Interviewer: The target is a relaxase/mobilization nuclease domain-containing protein from Oscillospiraceae.

Target sequence: MAIVHFVNYKRSTQSRAAMRGVMLYVMQEMKTTWEAEPLVSGTNCQPQSVYDDFLNTKLLYHKDGGVMFYHMVQSFPKGAAIDPRAAHEAARRLAGYFEGCEVLVCTHVDREHIHSHCIINSVNFETGKKCIWRTSRFRRCAFATTKSVRNWGFPNSREMSKNVPVECPTRNTTRRTGVKAGSSS

Starting binder: QSEYDFDELDDLENDLLDFFNRNPKILFGGGDDDDSEDLRRRLERLQKRFYKKFDKKMDKFFQ

A model of the two together, with the target as the first chain:
């Protein structure tokens, strides 16, 4: 069972500096390395250039203002029988829910609770549309994500062919999380 | 009416955001002067406070 929540940044002062700072914070090598394996991945982006990847997408579509990124955290119980690599794969699958978005995924193993940070670009790289996520609504996604993680077992395939249903019980879920998430393989 | 209260952790994450906004110098390379080293130590203290609260909150949430 895992808990998923979006960090509620109560200030609209997300700057380029703040975005880069959060990326460096979540990518810290001493937090993300497990048995010499870095648990750092990019969905539609590369961790080594993630700041530039996000910024270039924003500049391409002329949307370099307002909310710069969203920050989601998935956390597991203390002593949970989950391999850190499996926890990272679960987070990568969850990041795939954000179709067309660049997502940095970092799994932290330096605390008793394994947890993954997802940093999500606010501009969709395929459409150029700004995403609007209501963080208070996404607090309820924890139960749907927990169910998906338990059904996966320990994925070690580089081909992630199984679909992961993510259901978010909010009043506006049909606009943002509809058929697209269910059709991705 | 959330089952899980993240307000305290979110406040600490906002403190990190504010730190980066006020101190961009820490982000743009290895300054080796005394001011840059002081900023890194202040960031370390902020992160330690965050993870102390994080561990406590997660223990409670998963009780």
């Amino acid at each position: 069972m895992a808990i998923v929540h979006f960090v509620n940044y109560k200030r609209s002062t997300q700057s380029r500096a703040a975005m880069r700072g959060v990326m460096l914070y979540v990518m810290q090598e001493m937090k993300t390395t497990w048995e010499a394996e870095p648990l750092v991945s990019g969905t539609n982006c590369q961790p080594q250039s993630v700041y530039d990847d996000f910024l270039n997408t924003k500049l391409l579509y002329h949307k370099d203002g307002g909310v710069m990124f969203y920050h989601m955290v998935q956390s597991f119980p203390k002593g949970a029988a989950i391999d850190p690599r499996a926890a990272h794969e679960a987070a990568r699958r969850l990041a795939g829910y954000f179709e067309g978005c660049e997502v940095l995924v970092c799994t932290h193993v330096d605390r008793e609770h394994i947890h993954s940070h997802c940093i999500i670009n606010s501009v969709n790289f395929e459409t150029g549309k700004k995403c609007i996520w209501r963080t208070s609504r996404f607090r309820r996604c924890a139960f749907a994500t927990t169910k998906s993680v338990r059904n996966w077992g320990f994925p070690n395939s580089r081909e992630m062919s199984k679909n992961v249903p993510v259901e978010c019980p909010t009043r506006n879920t049909t606009r943002r999380t509809g058929v697209k998430a269910g059709s991705s393989s | 009416q959330s089952e899980y209260d993240f307000d305290e952790l979110d406040d600490l994450e906002n403190d990190l955001l504010d730190f980066f906004n006020r101190n961009p110098k820490i982000l743009f390379g290895g300054g080796d002067d005394d001011d840059s080293e002081d900023l890194r130590r202040r960031l370390e203290r902020l992160q330690k406070r965050f993870y102390k609260k994080f561990d406590k909150k997660m223990d409670k949430f998963f009780q």

Designer: All structures and binding effects here are computed, and none are measured.

Interviewer: I'm deciding whether to order the mutant with D to T at binder position 10. Is it predicted to bind better or worse than the starting design?

Designer: Worse; predicted binding drops. The binder's D10 hydrogen-bonds to the target's H5 and N8 backbone, lies against V7 and N8, and forms a salt bridge with R139. Threonine keeps only the packing on N8, and hydrogen bonds to target R20 and Q28 disappear elsewhere. A neutral, branched side chain seems a poor substitute for the carboxylate.

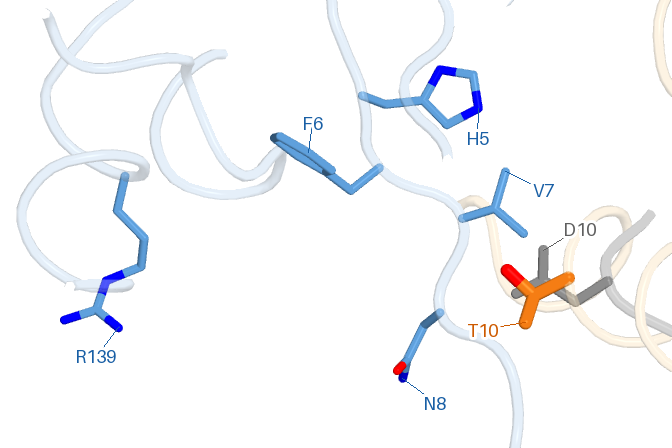
D to T at position 10, with the old side chain in gray, the new one in orange, and target residues including H5, N8 and R139 in blue. In every panel, a dashed line is a polar contact in that particular model; the description keeps to bonds found in a majority of the models.

Interviewer: Does D to E at position 10 improve the fit to the target?

Designer: No, predicted binding worsens. Glutamate keeps the charge but adds a carbon, and the mutant has no reliable pose from which to read contacts. I infer that aspartate's short reach matters too.

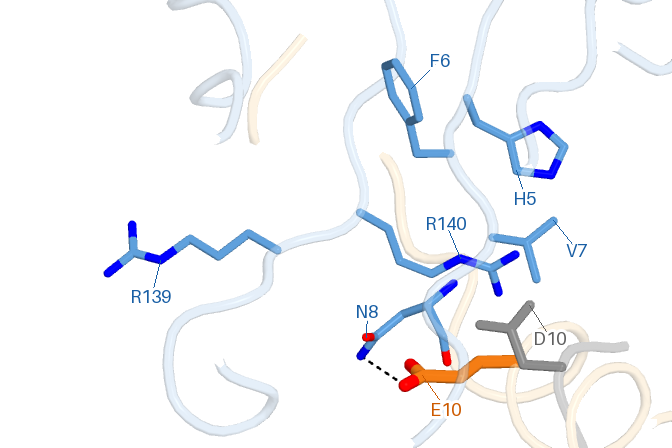
D to E at position 10, near target H5, N8, R139 and R140.

Interviewer: Would F to P at position 6 make the binder hold on more or less avidly?

Designer: Much less avidly, the prediction says. F6 sits in the binder's opening loop and rests against target H5. Proline removes the aromatic ring and constrains the backbone. Either could hurt, but the mutant's placement is too uncertain to say which.

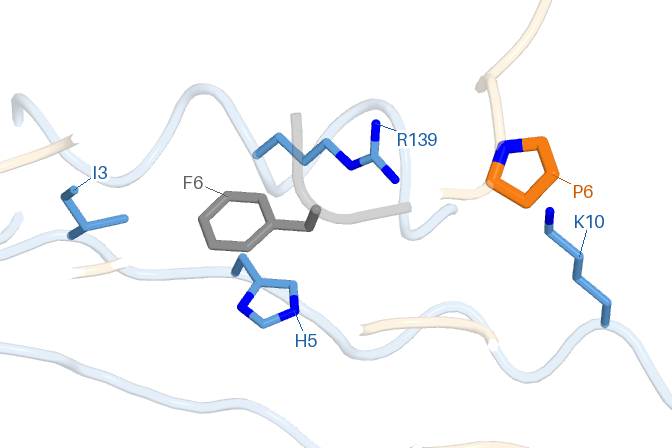
F to P at position 6, laid onto the earlier design's pose near target I3 and H5.

Interviewer: My budget only covers mutants expected to improve binding. Does L to V at position 17 qualify?

Designer: It qualifies; predicted binding goes up, and this becomes the running best. In the binder's first helix, L17 touches target Y9, A18 and V22. Valine keeps Y9 and A18 and trades V22 for T13. The shorter hydrophobic side chain may let the helix settle more comfortably.

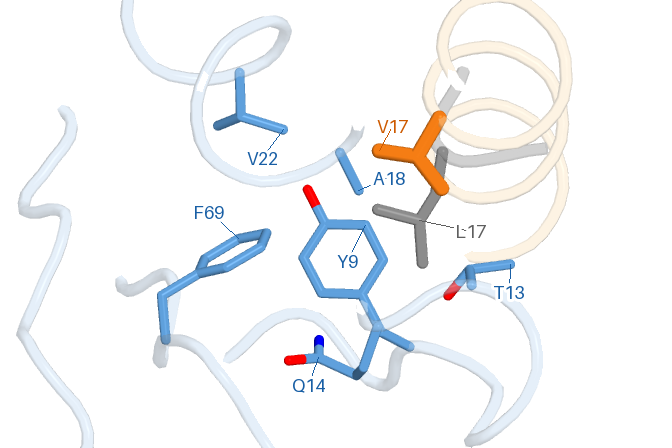
L to V at position 17, among target Y9, T13, A18 and V22.

Interviewer: Does F to Y at position 6 leave binding unchanged?

Designer: No, predicted binding falls sharply. Tyrosine lies against target I3 and H5, just as phenylalanine does in the running best, though the binder's Y4 loses touch with I3. The added hydroxyl may disturb the loop, but the contacts hardly explain so large a drop.

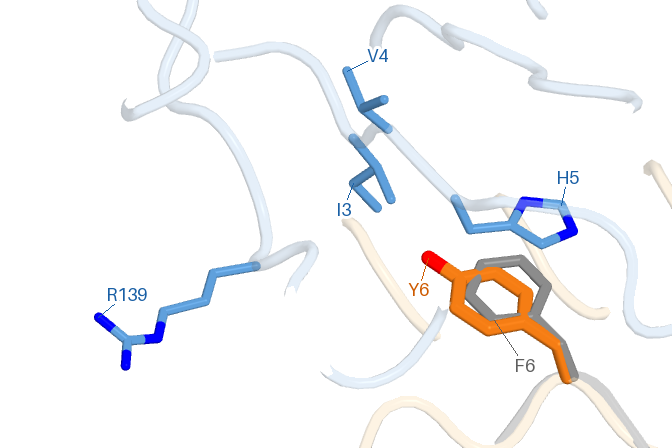
F to Y at position 6, beside target I3 and H5.

Interviewer: Gain, loss or no change from N to T at position 21?

Designer: Essentially no change in the prediction, so the running best stays. Binder N21 hydrogen-bonds to target S15, whereas threonine leans on A17 and A18. The pose shifts, bringing binder E13 to target Y25 and H71 while Y4, V17 and L27 of the binder give up some packing. Those trades appear to cancel.

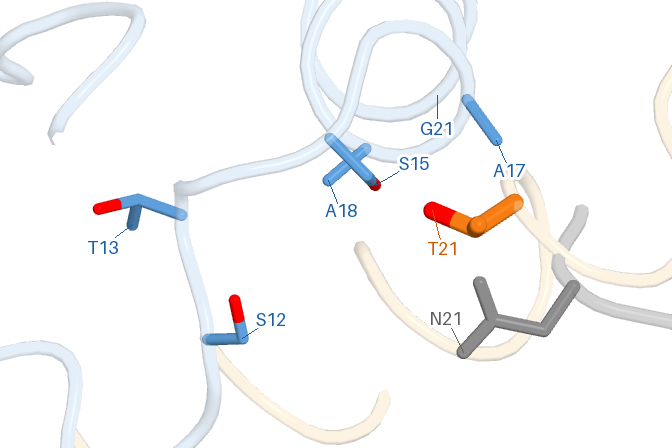
N to T at position 21, near target S15, A17 and A18.

Interviewer: Should I expect D to N at position 18 to bind better or worse than the running best?

Designer: Far worse, by the prediction. Binder D18 only grazes target T13, and asparagine makes no lasting contact. The binder's D10 also loses its hydrogen bond to target H5. So slight a contact explains little; perhaps the negative charge helps at a distance, with target K10 nearby.

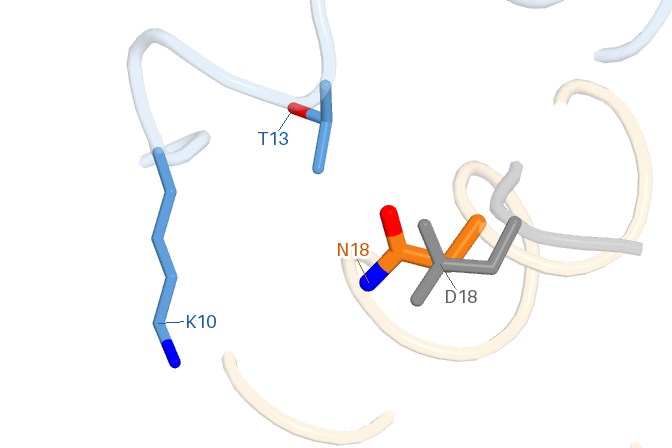
D to N at position 18, with target K10 and T13.

Interviewer: Does D to V at position 10 make the surfaces more complementary?

Designer: No, modelled binding worsens greatly. Valine still touches target V7 and N8, but its side chain cannot make aspartate's hydrogen bonds to H5 and the N8 backbone. New packing elsewhere, on target Y25 and M1, comes with the loss of the bond from binder Y51 to target H108. Hydrophobic contact alone seems insufficient at position 10.

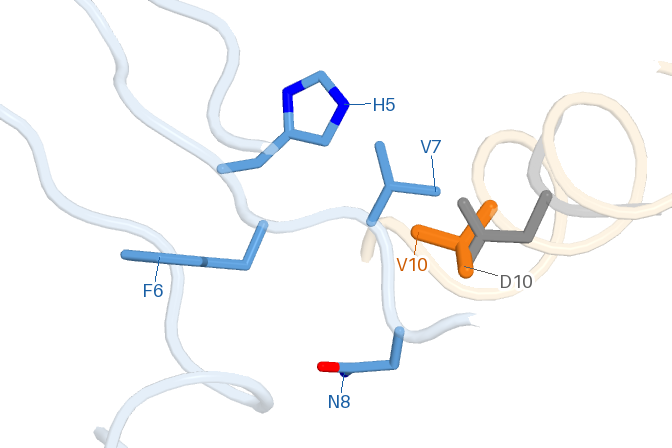
D to V at position 10, beside target H5, V7 and N8.

Interviewer: More or less avid with F to Y at position 62?

Designer: Much less avid, as computed. Near the end of the binder's second helix, F62 nestles among target M1, I3, S75, F76, P77 and H113. Tyrosine keeps much of that packing and adds hydrogen bonds to the backbone of M1, I3 and S75. Those may not repay the cost of fitting a hydroxyl into a snug, largely nonpolar pocket.

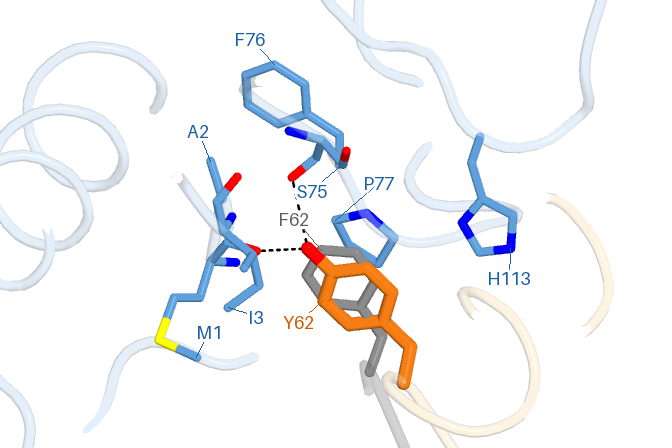
F to Y at position 62, among target M1, I3, S75, F76, P77 and H113.

Interviewer: Does D to Y at position 10 earn a place in my budget?

Designer: It doesn't; predicted binding goes down steeply. Tyrosine packs against target F6, V7, N8 and R139 and hydrogen-bonds to the backbone of F6 and R139. But aspartate's bonds to H5 and N8 are gone. Together, the mutants here suggest that the site needs a short carboxylate, however much else a replacement touches.

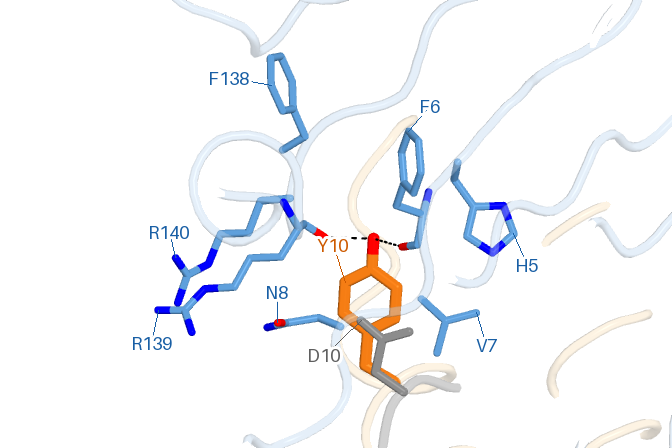
D to Y at position 10, near target H5, F6, V7, N8 and R139.

Interviewer: Is binding unaffected by F to L at position 54?

Designer: No, predicted binding goes down. F54, in the binder's second helix, rests on target H113 and H115. The mutant adopts a different pose, with leucine against target A18, G21 and V22 instead. The flat ring may help hold the helix against the histidines, though such a rearrangement makes a local explanation tentative.

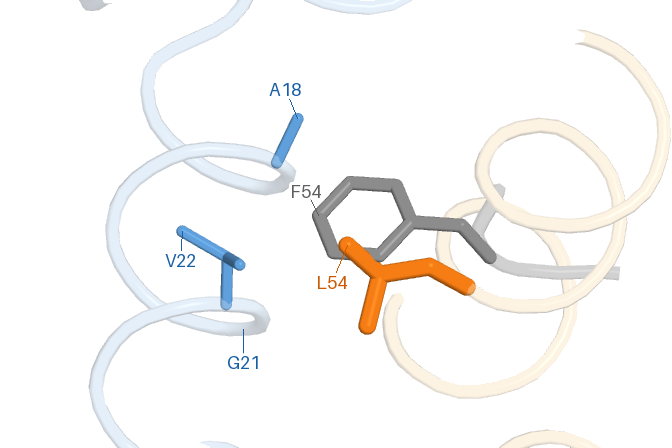
F to L at position 54, with the old binder laid onto the new pose near target A18, G21 and V22.

Interviewer: And F to E at position 62: gain, loss or no change?

Designer: A large predicted loss. A charged side chain replaces the ring that fills the pocket around target I3, F76 and P77, and no dependable pose emerges. Burying a carboxylate there would probably be costly.

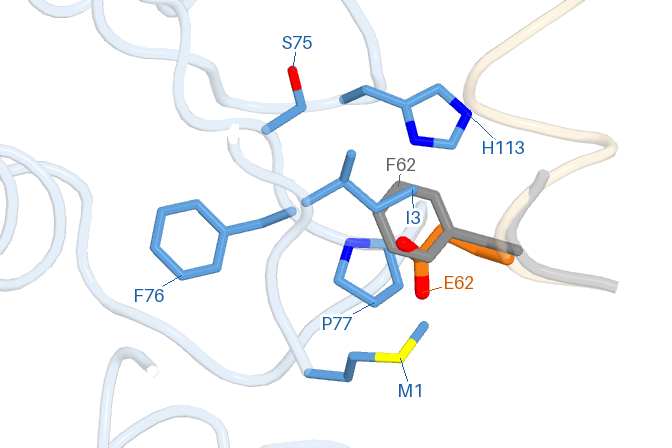
F to E at position 62, laid onto the earlier design's pose near target I3, F76 and P77.

Interviewer: If I order N to A at position 14, do I get better or worse binding than the running best?

Designer: Much worse predicted binding. From the binder's first helix, N14 hydrogen-bonds to target T13 and the backbone of N8 and K10, and packs against Y9 and K10. Alanine merely brushes Y9. The pose shifts, binder D10 loses target H5, and the opening loop leaves target I3. The amide seems to anchor this whole stretch.

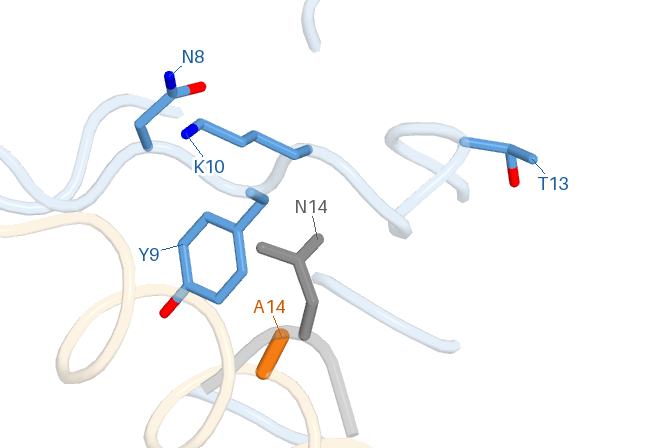
N to A at position 14, beside target N8, Y9, K10 and T13.

Interviewer: Does Y to F at position 51 improve the fit?

Designer: No, computed binding worsens markedly. Y51, in the binder's second helix, hydrogen-bonds to target Y25 and H108 and lies against Y25 and R111. Phenylalanine keeps the packing but loses both bonds. The pose shifts, and binder F62 slips off target S75. A ring with no polar group apparently suits this patch poorly.

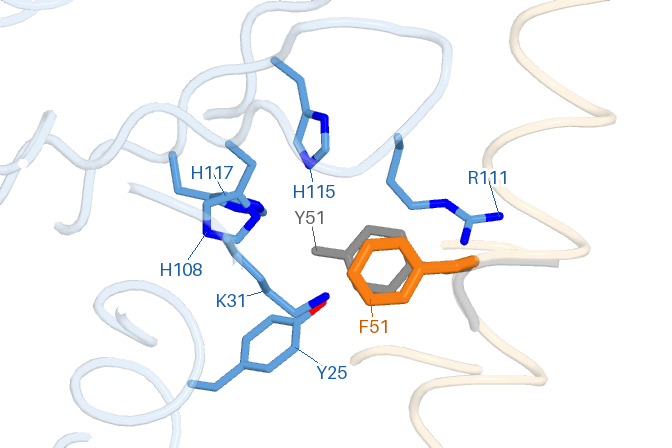
Y to F at position 51, near target Y25, H108 and R111.

Interviewer: Does N to D at position 14 bind more or less avidly than the running best?

Designer: Far less avidly, in the prediction. Aspartate gains a salt bridge with target R11 and hydrogen bonds to S12 and the R11 backbone, and keeps the bond to the K10 backbone. It loses those to N8 and T13, while binder V17 leaves target A18. Like alanine, it lacks asparagine's hydrogen-bond donor, which may be what this target loop needs.

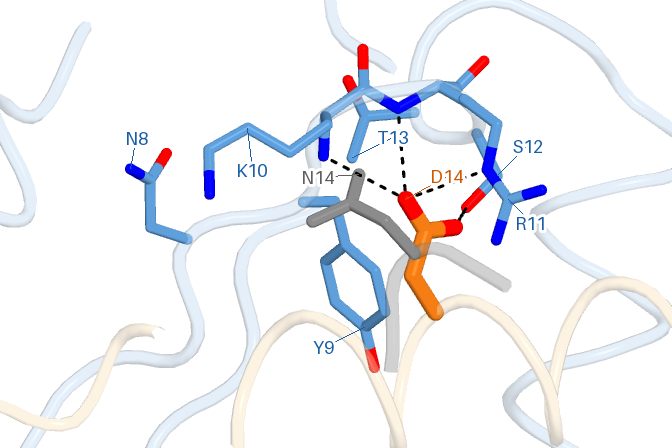
N to D at position 14, along target N8, K10, R11, S12 and T13.

Interviewer: Is F to A at position 62 worth paying for?

Designer: It isn't; predicted binding plunges. Alanine is too small to fill the pocket around target I3, F76 and P77, and the mutant cannot be placed with confidence. With tyrosine and glutamate also losing, I infer that the pocket needs both bulk and nonpolar character.

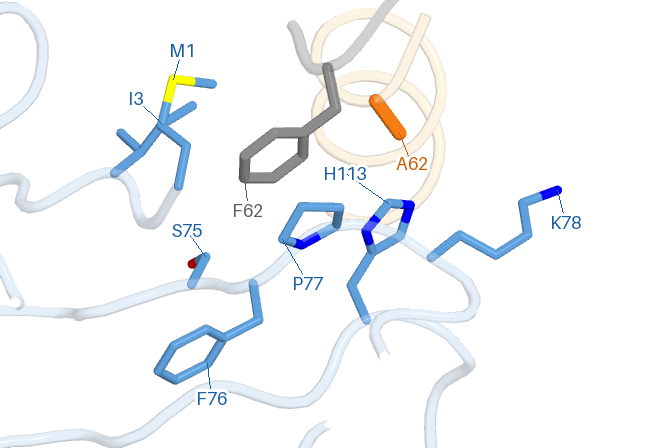
F to A at position 62, laid onto the earlier design's pose near target I3, F76 and P77.

Interviewer: Does Y to E at position 51 leave binding where it is?

Designer: No, predicted binding rises greatly, making this the running best. Glutamate gives up tyrosine's contacts with target Y25 and H108 and forms salt bridges with K31 and R111, despite the like charge of D110 nearby. Elsewhere, binder F28 meets the target's own Y51, and binder L16 leaves target Y25. The ring is evidently dispensable. Phenylalanine drops the hydrogen bonds with nothing in return, whereas glutamate probably more than replaces them by pairing charges.

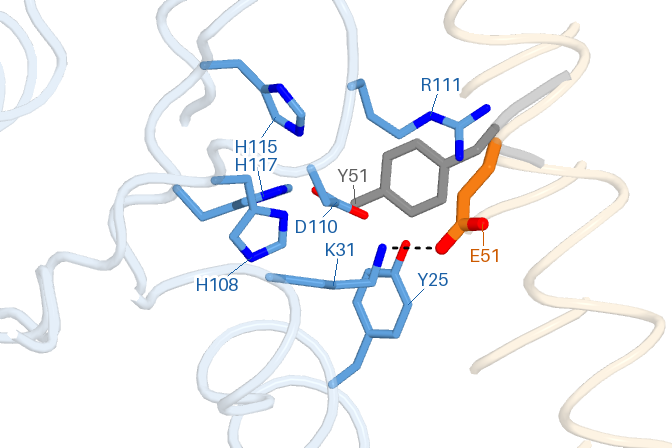
Y to E at position 51, among target Y25, K31, H108, D110 and R111.

Interviewer: Gain, loss or no change from D to E at position 18?

Designer: No real predicted change, so it isn't carried forward. Where aspartate just skims target T13, glutamate packs against it and reaches K10 for a salt bridge, while binder F28 loses target Y51. Both acids do about equally well and asparagine does badly, suggesting that charge matters more than length here.

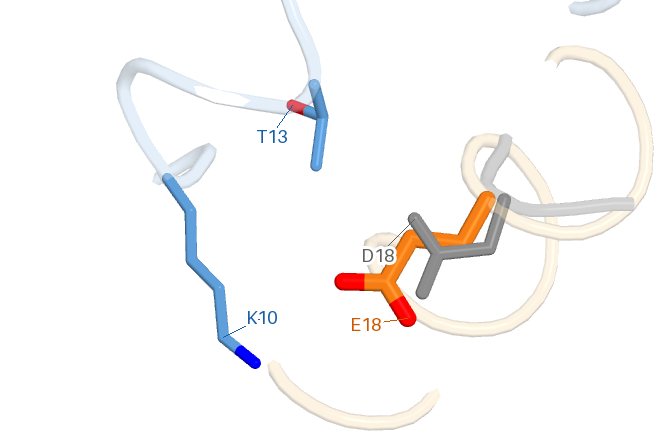
D to E at position 18, with target K10 and T13.

Interviewer: Which design is best overall?

Designer: The one combining L to V at position 17 with Y to E at position 51. It is predicted to bind far better than the start, with a confidently modelled interface.

Final binder: QSEYDFDELDDLENDLVDFFNRNPKILFGGGDDDDSEDLRRRLERLQKRFEKKFDKKMDKFFQ

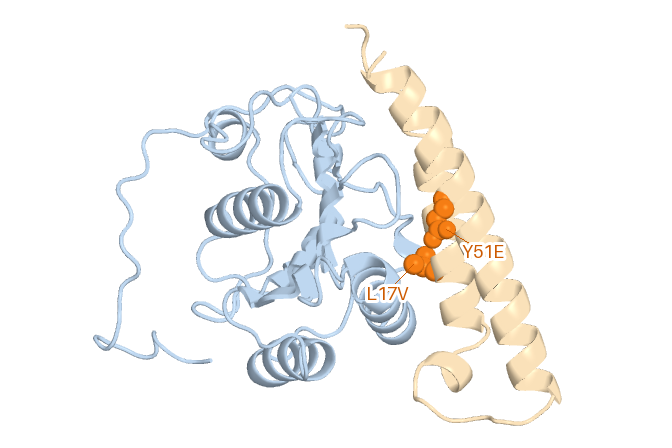
The whole final complex, with the target in pale blue, the binder in pale orange, and the side chains changed from the start as orange spheres.

Interviewer: What does this target want from a binder?

Designer: Along the binder's first helix, the predictions favor precise polar groups: D10 for the target's H5 and N8 backbone, and N14 for the loop spanning target N8 to T13. They prefer valine to leucine at binder position 17 and an acid at 18, while 21 accepts asparagine or threonine.

On the second helix, they favor glutamate at 51, facing target K31 and R111. They also favor phenylalanine at three binder positions: 6 against target I3 and H5, 54 against H115, and 62 in the pocket by I3, F76 and P77.

They argue against replacing D10 or N14, neutralizing 18, leaving 51 purely nonpolar, and swapping out those phenylalanines, even for tyrosine at 6 or 62. An extra hydrogen bond or salt bridge does not by itself bring better predicted binding, especially when it displaces a good existing fit.